Substitutions in a minibinder against ZapA

The target is cell division protein ZapA from an Oscillospiraceae bacterium.

Target sequence: MKQKYTITISDVQMNVVAEESPETVEALVGMVDRKMKEILGPGSRCSKTEAALLCALDYCSERIKTQRKLKSVEGKLDIAENTVDELEFENANLRREIEELKMMIAK

Starting 63-residue binder: MKTISELGKELFAKAEDRDDAKEAVREVIEEFKKEDMDDPEILKQAIAIVFYEMGVDVEPEED

All structures and effects on binding described here are computed estimates, and none has been tested by experiment.

Round 1 makes the binder substitutions V25I and I29N in helix 2. V25 touches target E50, L53 and L54, and I29 touches target T49, E50 and L53. Would this variant bind more weakly or more strongly than the parent sequence, the best design so far?

Result: Probably neither; the predictions are roughly equal. I25 meets target L53 and L57 while N29 keeps only L53, so this patch seems adaptable. A variant is carried forward only if it improves, so the parent stays.

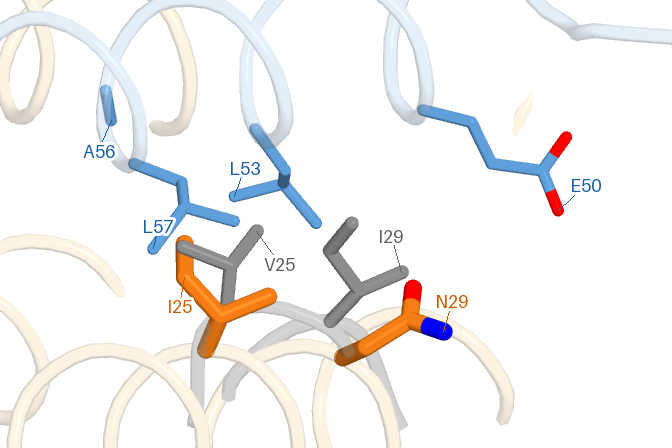
V25I and I29N near target E50, L53 and L57, with old side chains gray, new ones orange and target residues blue. Each close-up shows one of several predicted models, with close polar atoms joined by dashes; some don't hold up in repeat predictions, and the text doesn't count them.

Round 2 makes L43K and A46L in helix 4. L43 rests against target V12, K48 and T49, and A46 against target L53. Indicate whether the pair raises, lowers or preserves predicted binding.

Result: It lowers it greatly. The binder no longer docks reliably. A charge in a greasy site or crowding at position 46 could be responsible.

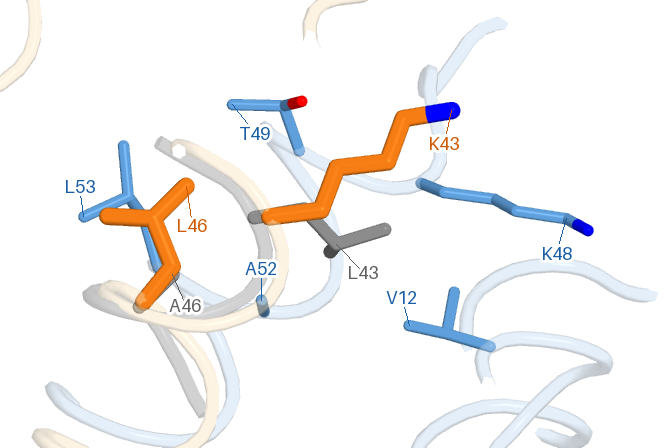
L43K and A46L with target V12, K48, T49 and L53.

Round 3 makes I47M and F51Y, also in helix 4. I47 contacts target M14, and F51 sits among target I7, I9, L28 and V32. Does modeled binding survive intact?

Result: No, it weakens sharply, and no dependable binding arrangement emerges. Burying a hydroxyl among hydrocarbon side chains may be costly, though M47 could share the blame.

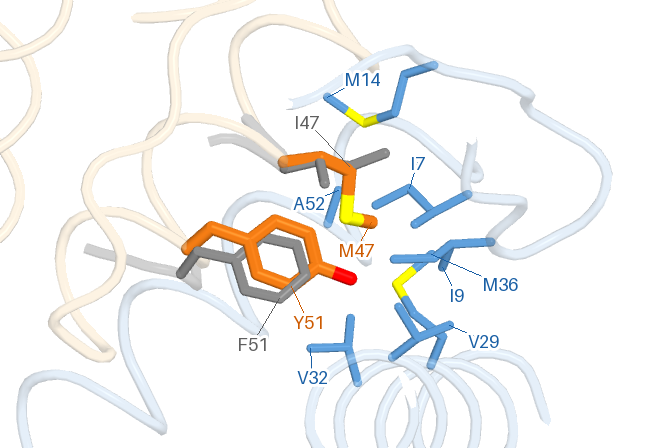
F51Y and I47M with target I7, I9, M14 and V32.

Round 4 makes F12Y in helix 1, where the ring lies against target C60 and I64. Gain, loss or no change in predicted binding?

Result: Loss. Y12 touches target A56 and C60 and forms hydrogen bonds with R63 and the L53 backbone, but binder L11 and A15 lose hydrophobic contacts. Accommodating the hydroxyl may cost more than it returns.

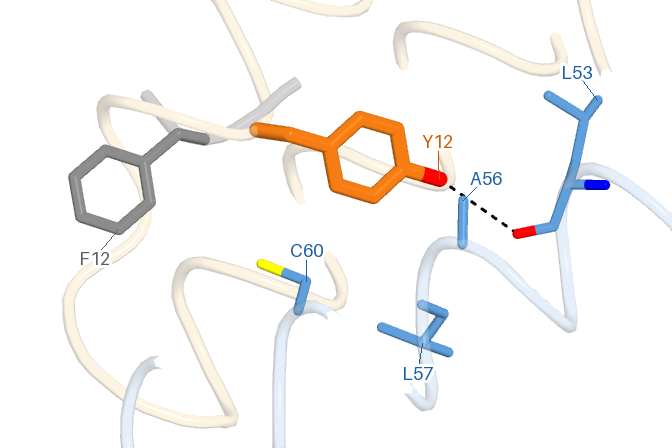
F12Y with target L53, A56, L57 and C60.

Round 5 makes A46K, replacing the methyl group beside target L53. True or false: this would cost the binder some of its predicted binding.

Result: True, and the loss is large. The model cannot place the binder with confidence. A long, charged side chain probably has neither room nor enough water here.

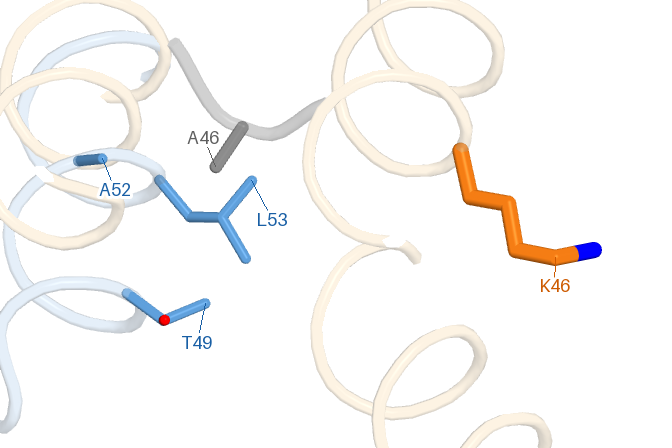
A46K with target T49, A52 and L53.

Round 6 makes E53T in helix 4. E53 lies along target A56, Y59 and C60 and forms a salt bridge with R63. Would the binder be expected to bind better or worse?

Result: Better, by prediction, and this variant becomes the parent sequence. T53 gives up the salt bridge but keeps the other contacts, while binder F12 gains target A56 and a backbone hydrogen bond to R63. A compact, uncharged residue may suit this largely nonpolar surface.

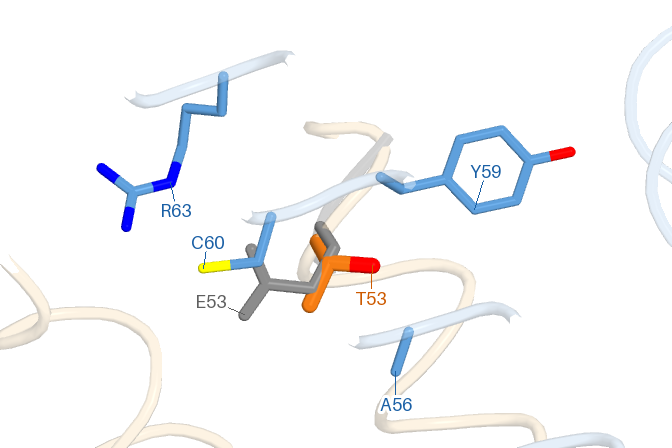
E53T with target A56, Y59, C60 and R63.

Round 7 makes F12T and I29V. F12 now covers target A56 and C60, its backbone bonded to R63, and I29 touches target L53. Would the variant bind more weakly or more strongly than the parent?

Result: Much more weakly, the model predicts. T12 only grazes target R63, and V29 has no lasting contact. Lost hydrophobic coverage is the likely cause, though the two effects cannot be separated.

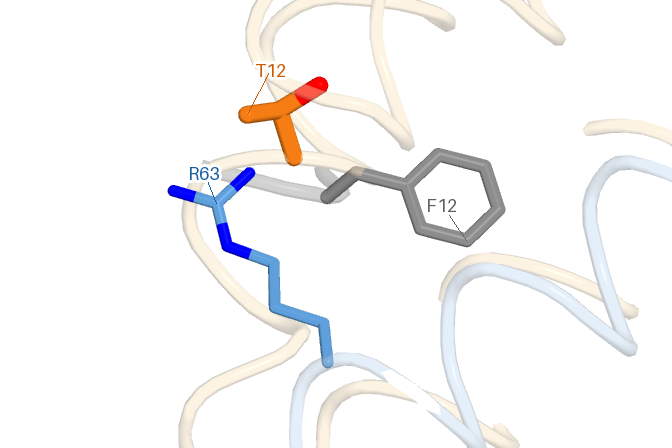
F12T with target R63.

Round 8 makes R18L and V50A. R18, in helix 2, forms a salt bridge with target D58 and a hydrogen bond with S61. V50, in helix 4, nestles among target V32, A52, C55, A56 and Y59. Indicate whether the pair raises, lowers or preserves predicted binding.

Result: It roughly preserves it, and the parent stays. L18 merely brushes the target, and A50 keeps only target A56. Binder T53 gains a hydrogen bond to the A56 backbone, but the contacts do not readily explain such tolerance.

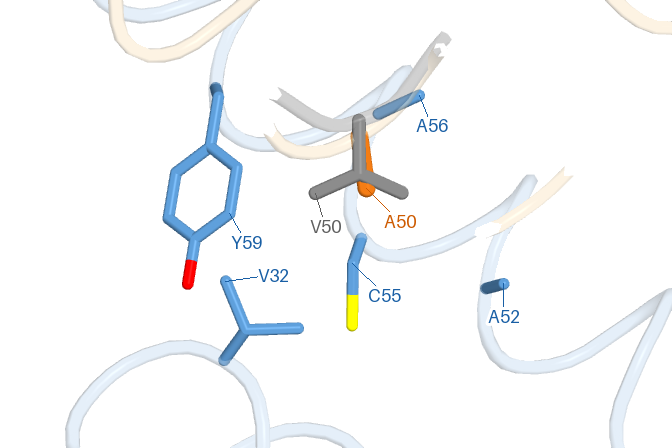
V50A with target V32, A52, C55, A56 and Y59.

Round 9 makes T53S and E59D. T53 touches target A56, Y59 and C60. E59, in the binder's tail, forms a salt bridge with target K2 and pairs backbones with V17. Does modeled binding survive intact?

Result: No, it weakens. Both residues keep their partners, and S53 adds a hydrogen bond to the target A56 backbone. The contacts leave the loss unexplained, although threonine's methyl group or glutamate's reach may matter.

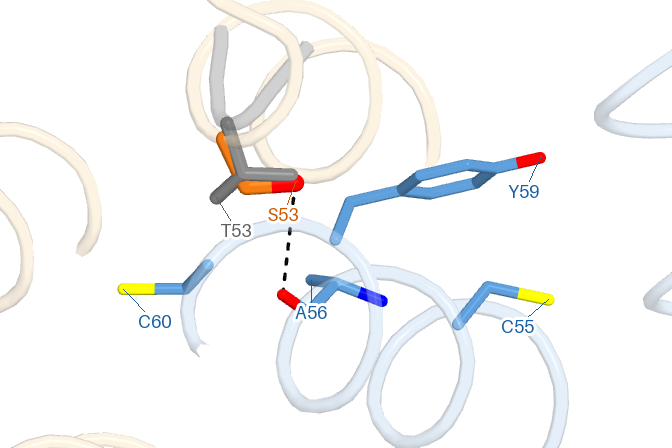
T53S with target A56, Y59 and C60.

Round 10 makes I29K and M54L. I29 touches target L53, while M54, in helix 4, reaches target L28, M31, V32 and Y59. Gain, loss or no change in predicted binding?

Result: Gain, and both substitutions join the parent sequence. K29 keeps target L53 and adds a salt bridge to E50, while L54 retains only target M31 and Y59. The charge pairing or the less flexible leucine could account for it.

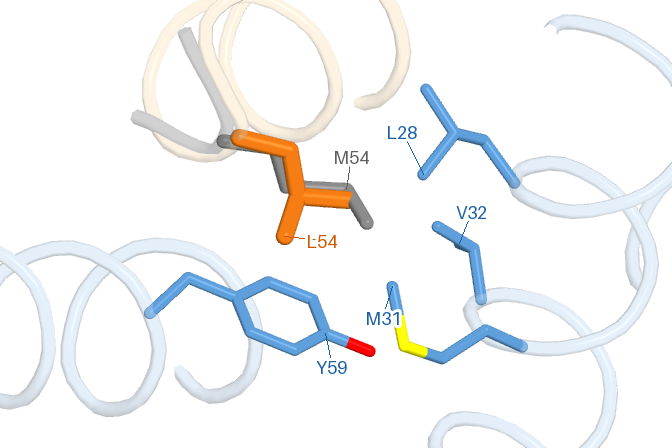
M54L with target L28, M31, V32 and Y59.

Round 11 makes F12S and P60A. F12 lies over target A56 and C60, and P60, in the tail, touches target M14. True or false: the pair would cost some predicted binding.

Result: True, a great deal. S12 offers only a hydrogen bond to target R63, and A60 skims the target strand. Together with round 7, this suggests that the ring matters, though neither round removes it alone.

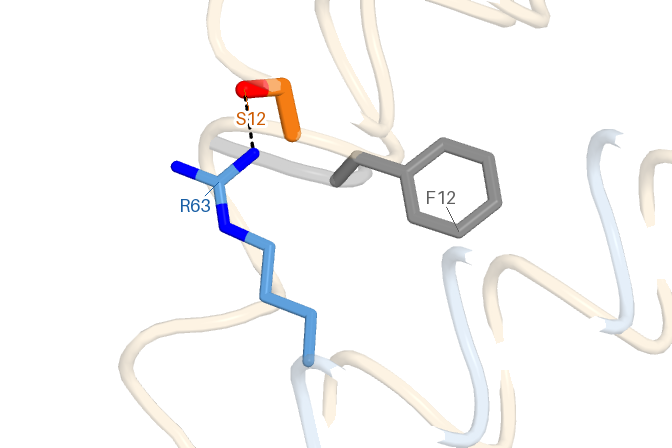
F12S with target R63.

Round 12 makes I49T and L54V in helix 4. I49 only brushes target A56, and L54 contacts target M31 and Y59. Would the binder be expected to bind better or worse?

Result: Far worse, according to the model. V54 keeps both partners, while T49 makes no consistent contact. Valine and threonine both favor helices less than the residues they replace, which may unsettle this central helix.

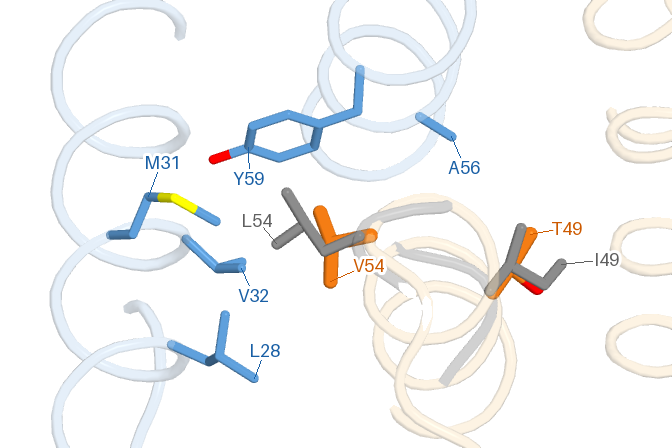
L54V and I49T with target M31, A56 and Y59.

Round 13 makes A46V and E61L. A46 now lightly touches target T49 and A52. E61, in the tail, lies across target K4, N15 and V17, with a salt bridge to K4 and backbone pairing to N15. Would the variant bind more weakly or more strongly than the parent?

Result: More strongly, by prediction, and it becomes the parent sequence. V46 fits against target T49, A52 and L53, and L61 keeps everything but the salt bridge. Filling a small gap and covering the strand with a nonpolar side chain may each help.

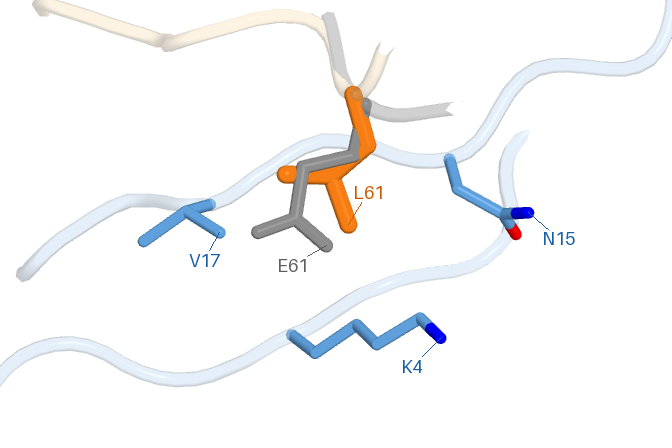
E61L with target K4, N15 and V17.

Round 14 makes A13G and L54F. A13, in helix 1, just reaches target R63, and L54 touches target M31 and Y59. Indicate whether the pair raises, lowers or preserves predicted binding.

Result: It lowers it. G13 still grazes target R63, while F54 adds target L28 and V32. The ring may crowd the site, or glycine may loosen its helix.

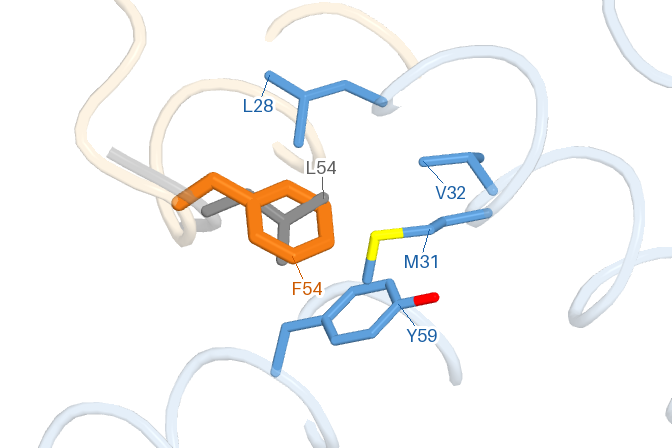
L54F with target L28, M31, V32 and Y59.

Round 15 makes A13G alone, removing the methyl group near target R63. Does modeled binding survive intact?

Result: Yes, essentially intact, and the parent stays. G13 keeps the same faint contact, which points to L54F as the likely cause of the loss in round 14.

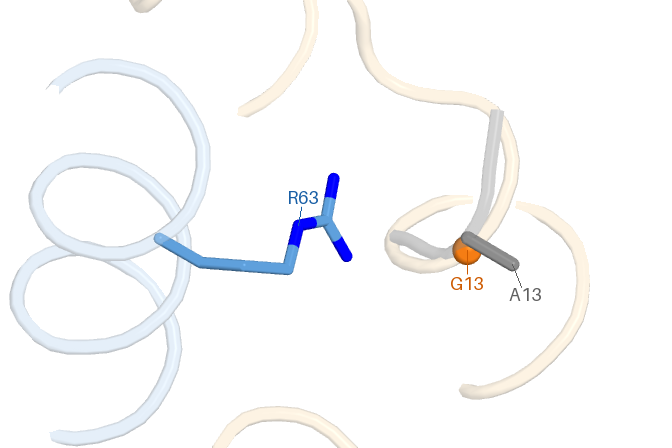
A13G with target R63.

Round 16 makes V50A and V56L. V50 sits among target V32, A52, C55, A56 and Y59, and V56, just past helix 4, touches target E20 and L28. Gain, loss or no change in predicted binding?

Result: No real change, so neither is kept. A50 again retains only target A56, while L56 adds target V25. Compensation is possible, but round 8 also suggests that position 50 tolerates shrinking.

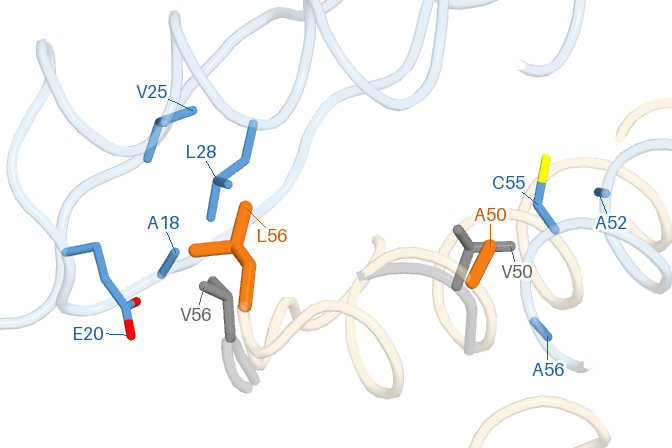
V50A and V56L with target E20, V25, L28 and A56.

Round 17 makes A15I and L61Y. A15, in a loop, bonds through its backbone to target R63, and L61 covers target K4, N15 and V17. True or false: the pair would cost some predicted binding.

Result: True, it weakens in the model. Y61 adds target V16 and I15 reaches target C60 and I64, but the backbone hydrogen bonds from binder residues 12, 15 and 16 to target R63 and R68 disappear. Bulk at position 15 may displace the loop.

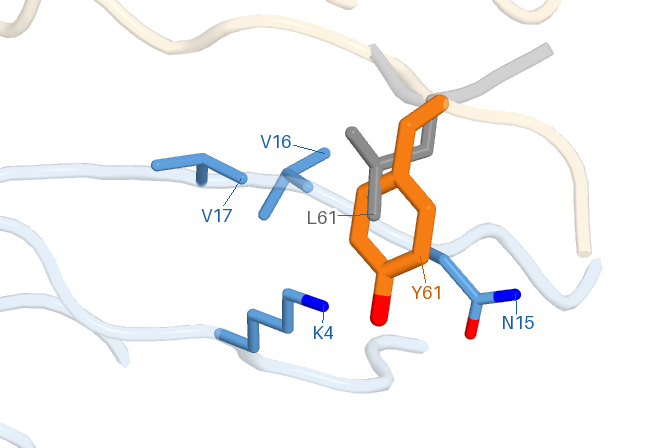
L61Y with target K4, N15, V16 and V17.

Round 18 makes M1S at the binder's N terminus, which has no regular contact with the target. Would the binder be expected to bind better or worse?

Result: Neither; predicted binding is similar and the parent stays. S1 also remains off the interface, which probably explains this.

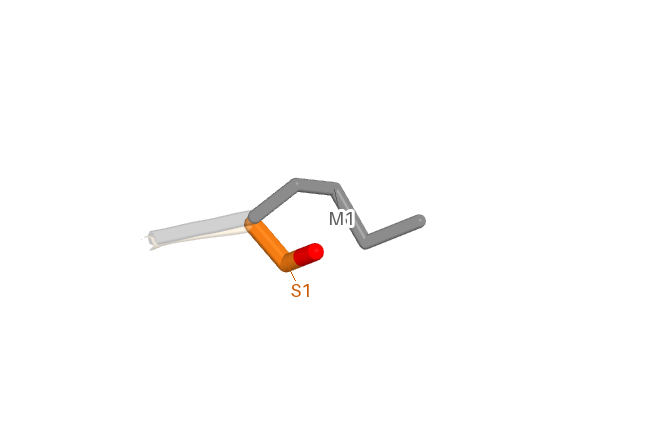
M1S, with no target residue close enough to be drawn.

Round 19 makes A15F and F32G, both in loops. The A15 backbone bonds to target R63, and F32 rests on target T49. Would the variant bind more weakly or more strongly than the parent?

Result: Far more weakly, the model predicts. F15 meets target C60 and I64, but the loop's bonds to R63 and R68 vanish, and G32 loses hold of the target. Either a displaced loop or the missing F32 ring could be responsible.

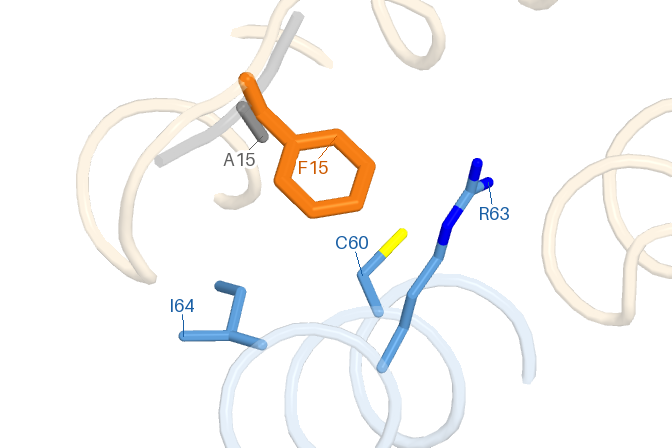
A15F with target C60, R63 and I64.

The best design carries I29K, A46V, E53T, M54L and E61L. It is predicted to bind far better than the starting binder, with a confidently modeled interface.

Final sequence: MKTISELGKELFAKAEDRDDAKEAVREVKEEFKKEDMDDPEILKQVIAIVFYTLGVDVEPLED

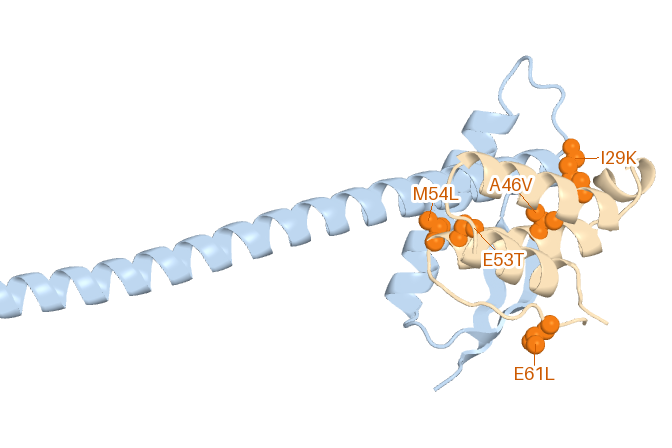
The final complex, with the target pale blue, the binder pale orange and the substituted side chains as orange spheres.

The predictions favor a largely nonpolar helix 4 with closely matched side chains. Binder L43, I47 and F51 cover target I7, I9, V12 and M14, with a small hydrophobic residue at 46 beside target L53, threonine at 53 over target A56 and C60, and leucine at 54 against target M31 and Y59. On one flank they favor phenylalanine at binder position 12 and a small residue at 15, which leaves the backbone free to bond with target R63 and R68. On the other, the tail pairs with target N15 and V17 through binder E59 and L61. Binder positions 1, 13 and 50 appear forgiving.

The predictions argue against lysine at 46, tyrosine at 12 and probably an aromatic ring at 54. With less certainty, because the substitutions came in pairs, they also disfavor small polar residues at 12, bulk at 15, lysine at 43 and tyrosine at 51. A close fit seems to matter more than extra contacts, and two of the improvements come while giving up a salt bridge.